# Shaping a nanobody against subunit C of Na(+)-translocating NADH-quinone reductase

A protein surface of helices and loops, mixing oily, polar and charged groups, poses a chemical problem: a binder must cover the nonpolar patches while replacing the hydrogen bonds that buried polar groups lose with water. Here the target is subunit C of the Pseudomonas Na(+)-translocating NADH-quinone reductase, possibly just one domain of it, and the binder is a 126-residue nanobody. All structures and binding outcomes below are computed, not measured.

Target sequence: MTDVHGLVAGSVPAEQFDLLLEGTDIRGVKVSAALKLHLVNGLTPKEACEQTGADRSQFSLRLKSIRIVNDRVARLVKFYAIA

Starting nanobody: QVQLQESGGGLVAAGGSLRLSCAASGNTSRIVLVGWYRQAPGKERELVASILRDGTPLYADSVKGRFTISRDNAKNTVYLAMASLKPEDTAVYYCAAHVRVRRGGGYGRYGSKQYWGQGTQVTVSS

Predicted starting complex, target first:
């Protein structure tokens, strides 16, 4: 399992995950479910892929896509914050 | 913490249908996924279908289009409707639930705990 800066596995609220996923081009149902299990519910990458049938290499690639979107959103926060 | 009870297995002719049930009890509010697995004699256990907490169903390629997984939240029960059964579907079918394990009060790895039922036999005759 890899912990990533800014998205701690098991600690991502489901609504946040859904919004981040919408910001990616990820469309595979199995890999999307695996990413959710990992980030929202705390399953390891191995467990999440095993329980969904998702490919481990695609999981790793798509996790990076989620992280990129999250970083972009974090940079945008100052434009929406209440002063 | 979570107990699972499968039911609905039995003997059925090829082309027939069965509906398996997996009733969950105990501390079910933290279940994040329920999966159906099967194990034929001399083979490794394999994933058949999963349903996530949000209702998303997933299927192994070998059963896609023939099996349907669903959930009744009021009864804490997950169903596997099996149609167009083949002799190759003969196996013991198990349900398993993944439950999110709460971290202690600090940083650390997150995890899940998996609970299994005792299994129900499905036999498909020619």

Numbering is sequential along each chain rather than by an antibody scheme. Each round mutates the parent sequence, the best design so far, and is compared with it. The starting nanobody has no reliably predicted pose.

## Round 1: D54K, L58V, S112N

Q: What do D54K and L58V in CDR2 do alongside S112N in CDR3?

A: The variant ranks lower. Neither it nor the parent sequence docks convincingly, so contacts cannot explain the drop.

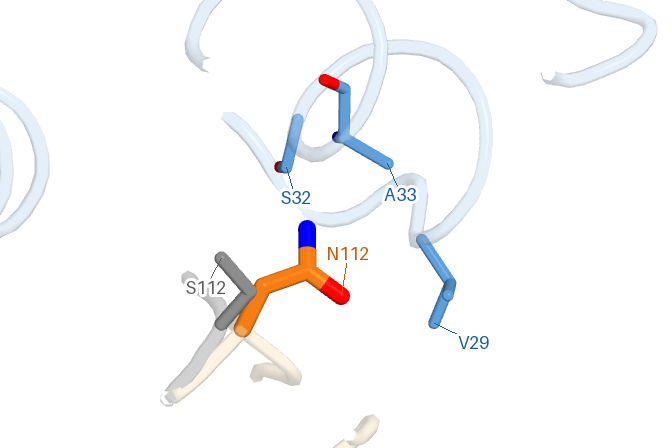
S112N near target V29, S32 and A33, old binder overlaid on the new pose, with old side chains gray, new ones orange and target residues blue. These views use one predicted model apiece and draw its polar contacts as dashes; the discussion ignores those that don't recur across predictions.

## Round 2: L58K, R100I

Q: What if L58K adds a charge to CDR2 while R100I removes one from CDR3?

A: Predicted affinity decreases. The pose remains uncertain, leaving no contacts to interpret.

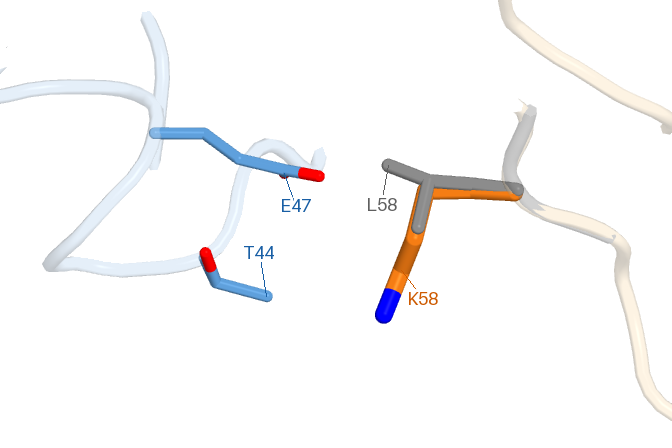
L58K near target T44 and E47, old binder overlaid on the new pose.

## Round 3: D54E, S112L

Q: How do D54E and S112L fare?

A: The pair is predicted to weaken binding. The longer acid and the larger, oily side chain still yield no dependable pose.

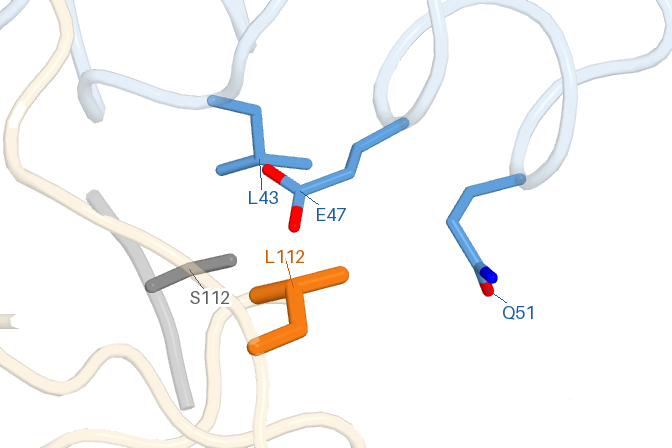
S112L near target L43, E47 and Q51.

## Round 4: H98Y, G108P, S112A

Q: What happens when CDR3 takes H98Y, G108P and S112A?

A: The modelled interface improves, and a credible pose emerges. Binder Y98 lies against target L43, E47 and Q51, A112 rests on L43, and P108 grazes S11. The aromatic ring and small methyl group plausibly suit the leucine, while proline may stiffen the loop. Their contributions cannot be separated, and all three are carried forward.

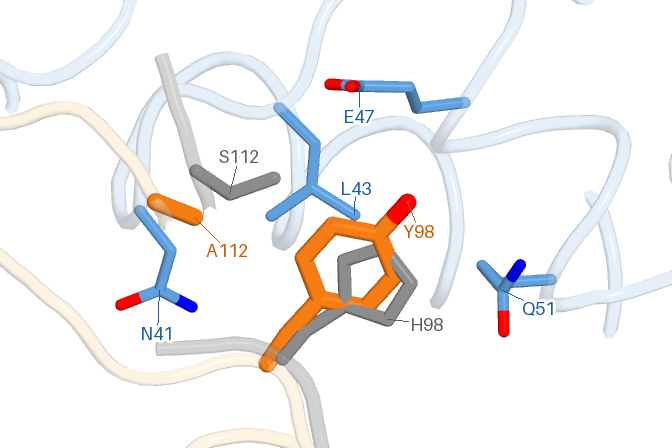
H98Y and S112A with target N41, L43, E47 and Q51.

## Round 5: L58N, G111I

Q: What comes of pairing L58N with G111I?

A: Predicted affinity increases greatly. Binder L58 only leans on target T52, whereas N58 packs against Q51 and T52 and hydrogen-bonds to the Q51 backbone. I111, like the glycine, just brushes target N41 and G42. The amide's new bond is the likelier cause, though neither mutation is tested alone. Both are kept.

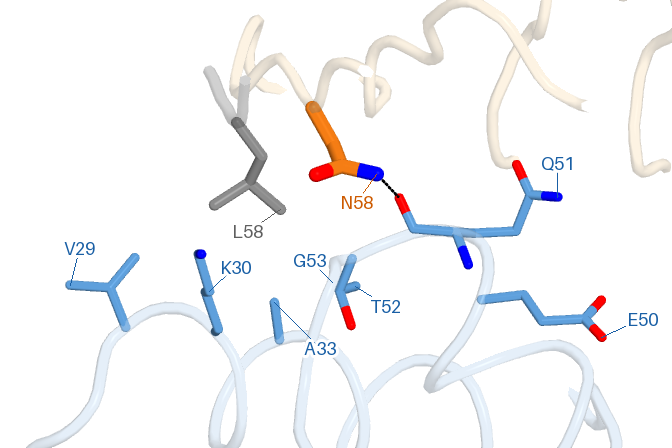
L58N with target E50, Q51, T52 and G53.

## Round 6: Y98K, R100E, R109G

Q: How does CDR3 respond to Y98K, R100E and R109G?

A: The variant is predicted to bind far worse, in a different pose. Binder K98 bonds to the backbone of target G10 and V40 and touches N41, abandoning the tyrosine's patch on L43, E47 and Q51. E100 loses arginine's faint contact with V40 and N41, and G109 no longer reaches S11. The new bonds apparently cannot repay the lost packing.

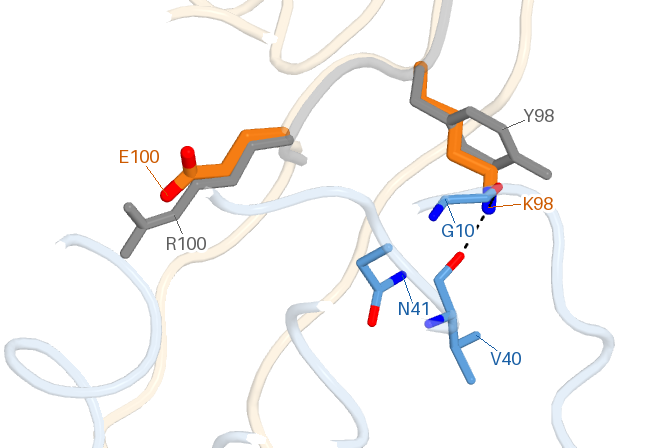
Y98K and R100E with target G10, V40 and N41, old binder overlaid on the new pose.

## Round 7: L33V, Y107S

Q: What follows from shrinking two side chains with L33V and Y107S?

A: The design ranks higher. In CDR1, V33 keeps leucine's contact with target Q51 but lets go of L37. In CDR3, S107 gives up tyrosine's glancing touch on V8 and S11. These losses do not explain the gain. Both mutations join the parent sequence.

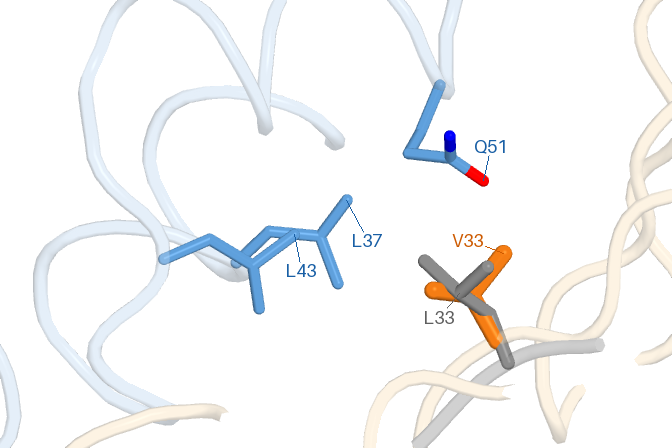
L33V with target L37, L43 and Q51.

## Round 8: V33I, R100K, Y110R

Q: What is the effect of V33I, R100K and Y110R?

A: The modelled interface deteriorates sharply. Binder Y110 packs on target G10 and shares a backbone-to-backbone hydrogen bond with it, whereas R110 merely skims A9, G10 and G42. I33 still meets Q51, K100 gains a bond to the V40 backbone, and Y98 gains one to E47. Losing the close fit at G10 may outweigh these additions.

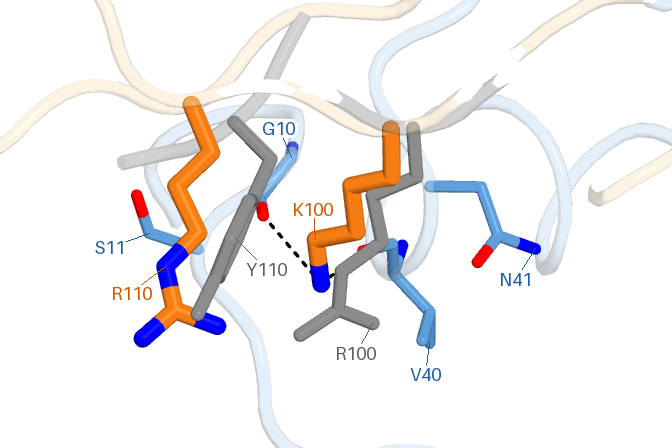
Y110R and R100K with target G10, S11, V40 and N41.

## Round 9: S50Y, R109W

Q: What do two aromatics, S50Y and R109W, bring?

A: They are predicted to weaken binding severely, and no reliable pose remains. In the parent sequence, S50 in CDR2 bonds to the target's Q51 backbone, while R109 packs on V8 and S11 and bonds to the A9 backbone. Either ring might crowd its site.

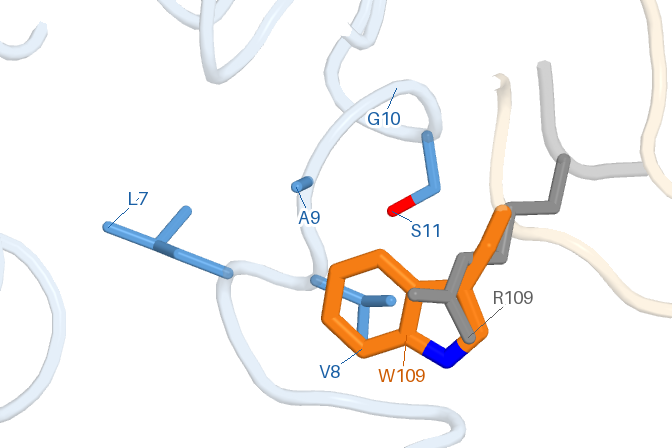
R109W beside target V8 to S11, overlaid on the earlier design's pose.

## Round 10: N58L, Y98V

Q: How do N58L and Y98V compare with the parent sequence?

A: They rank far lower. Binder L58 touches target V29, K30 and T52 but cannot supply asparagine's bond to Q51. V98 retains L43 and Q51 but misses E47. Packing shifts elsewhere too, yet the added nonpolar contacts seem a poor trade for the amide and ring.

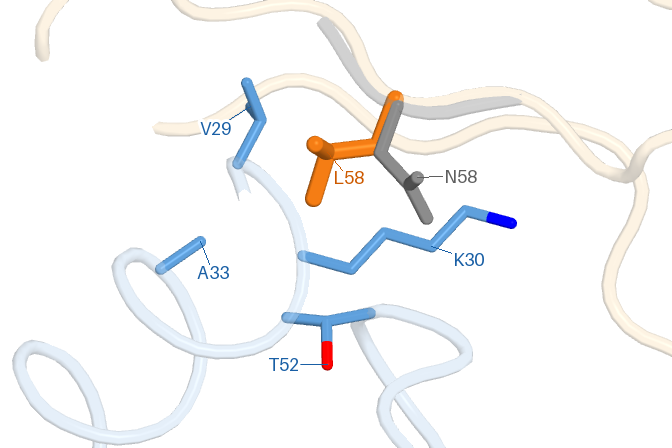
N58L with target V29, K30, A33 and T52, old binder overlaid on the new pose.

## Round 11: N58A, R109M

Q: What about N58A with R109M?

A: Predicted affinity decreases steeply. Binder A58 keeps only target T52, and M109 only V8. Neither side chain can donate a hydrogen bond, and the links to the Q51 and A9 backbones disappear, which probably costs more than V33 gains by reaching target L37.

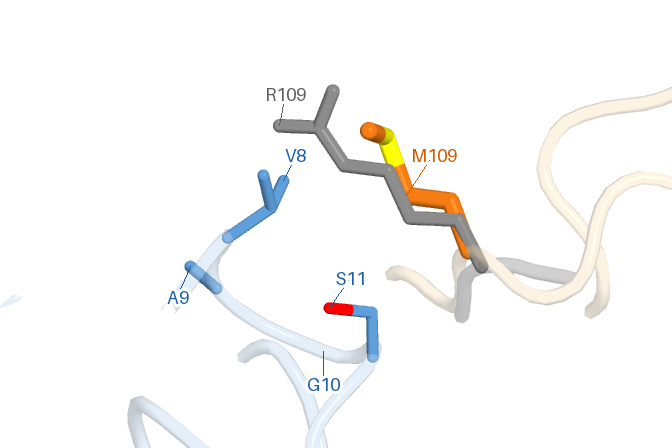
R109M with target V8, A9, G10 and S11.

## Round 12: N58W, Y98D, R109G

Q: Where do N58W, Y98D and R109G lead?

A: The nanobody is predicted to bind much worse and has no trustworthy pose. Its contacts at target Q51, L43 and A9 are all disturbed at once, so no single mutation can be blamed.

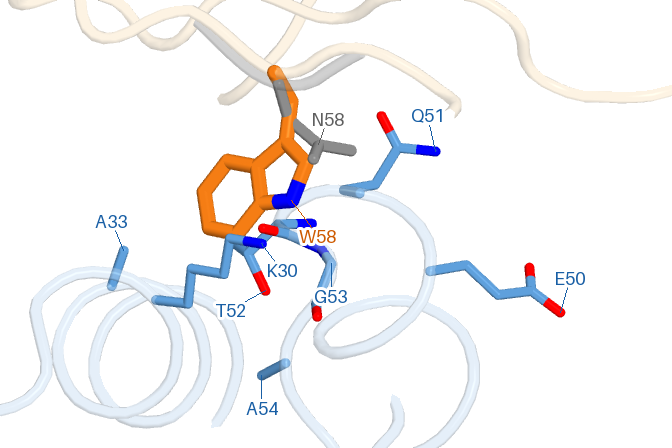
N58W near target E50 to G53, overlaid on the earlier design's pose.

## Round 13: S50L, Y110S

Q: What results from S50L and Y110S?

A: The variant ranks far lower, with no settled pose. Leucine lacks the hydroxyl that binder S50 offers target Q51, and serine lacks the ring of Y110, which sits against G10. Either loss could matter.

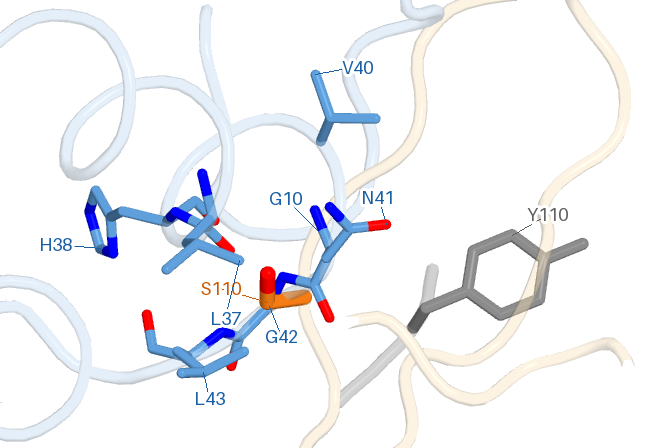
Y110S near target G10, V40, N41 and G42, overlaid on the earlier design's pose.

## Round 14: S50T, R109F

Q: How does S50T behave together with R109F?

A: The modelled interface deteriorates greatly and the pose shifts. Neither new residue holds a stable target contact, and binder N58 also loses its bond to Q51. Threonine keeps a hydroxyl, so its extra methyl may be awkward, though phenylalanine could equally be responsible.

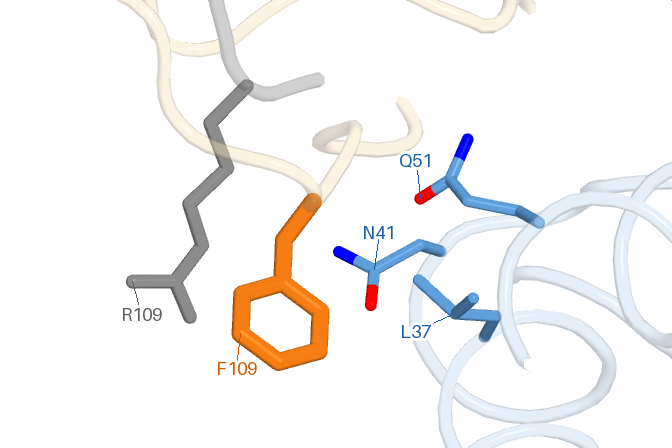
R109F near target L37, N41 and Q51, old binder overlaid on the new pose.

## Round 15: Y98W, R100H, R109Y

Q: What do Y98W, R100H and R109Y do together?

A: Predicted affinity is essentially unchanged. Binder W98 covers the same patch as tyrosine. Y109 keeps target V8 but loses S11 and the A9 bond, while H100 gains bonds to the G10 and V40 backbones. Binder Y110 moves its backbone bond from G10 to S11. Gains seem to balance losses, and the parent sequence stays.

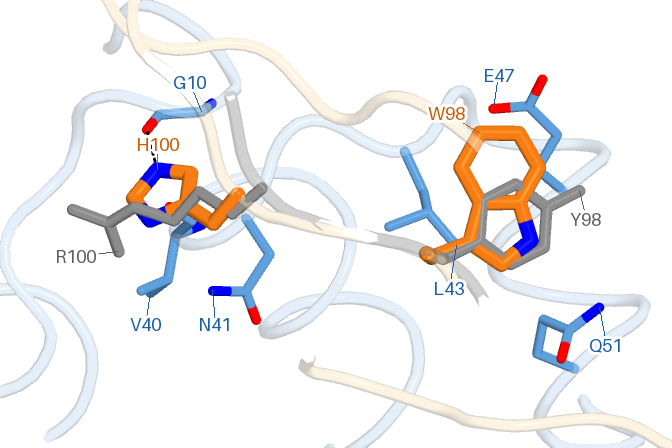
Y98W and R100H with target G10, V40, L43, E47 and Q51.

## Round 16: N58H, Y98N, R109K

Q: How do the polar mutations N58H, Y98N and R109K fare?

A: The design is predicted to bind far worse. Binder H58 packs on target Q51, T52 and G53 without the backbone bond. N98 keeps L43 and bonds to Q51 but loses E47, and K109 retains only V8. Polarity alone seems insufficient without suitable shape and reach.

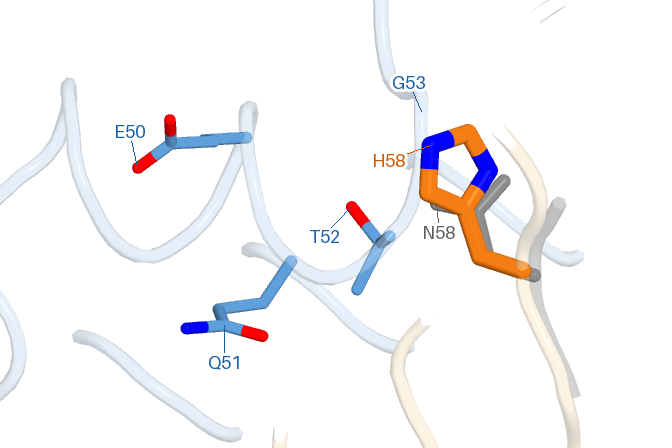
N58H with target E50, Q51, T52 and G53.

## Round 17: Y98L, I111N

Q: What happens with Y98L and I111N?

A: Predicted affinity decreases drastically, and the pose becomes uncertain. Leucine may cover the target's L43 patch less well than a ring. Binder I111 hardly meets the target but could support the shape of CDR3.

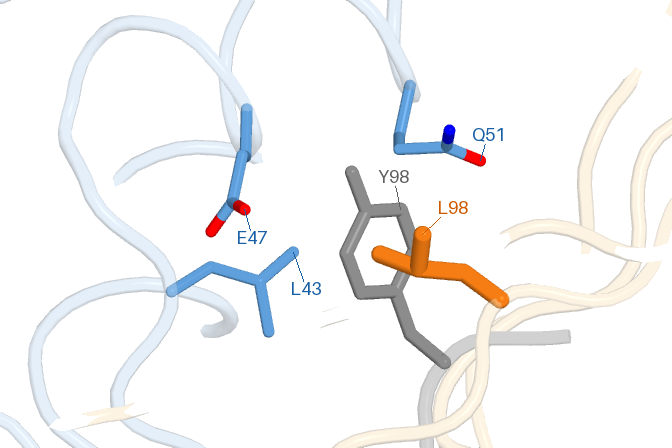
Y98L with target L43, E47 and Q51.

## Round 18: Y98W, A112W

Q: What do two tryptophans, Y98W and A112W, produce?

A: The variant ranks much lower and has no convincing pose. Since W98 is tolerated in round 15, suspicion falls on W112, which may overfill the space where alanine meets target L43.

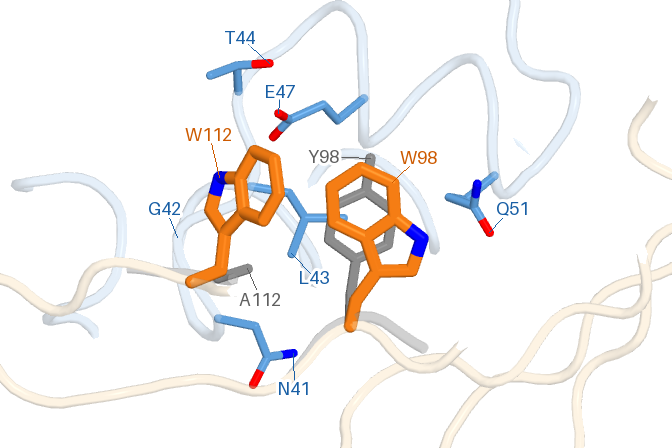
Y98W and A112W with target N41, G42, L43, E47 and Q51.

## The overall best design

The round 7 design ranks highest, far above the start, with a confidently predicted interface. It carries L33V, L58N, H98Y, Y107S, G108P, G111I and S112A.

Final nanobody: QVQLQESGGGLVAAGGSLRLSCAASGNTSRIVVVGWYRQAPGKERELVASILRDGTPNYADSVKGRFTISRDNAKNTVYLAMASLKPEDTAVYYCAAYVRVRRGGGSPRYIAKQYWGQGTQVTVSS

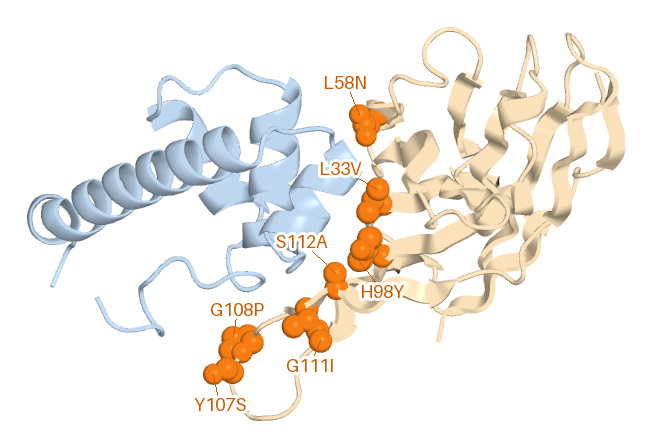
The final complex, target pale blue and nanobody pale orange, with side chains that differ from the start as orange spheres.

## What this target wants from a binder

The predictions favor surrounding target Q51. Binder S50 and N58, both compact and polar, bond to its backbone, while framework Y37 also hydrogen-bonds to it and V33 and L47 pack against it. Binder V32 and L52 cover target N41 and L37.

Over target L43, the models prefer an aromatic residue at binder position 98 and a small one at 112. Along the target's V8 to S11 loop, they favor binder R109 and Y110, which combine packing with backbone hydrogen bonds, although Y109 is tolerated alongside W98 and H100.

The predictions discourage enlarging 50 or 112, replacing N58 or Y110, and removing the ring at 98. These preferences are inferences from mutations made in combination, and new hydrogen bonds elsewhere rarely make up for disrupting this arrangement.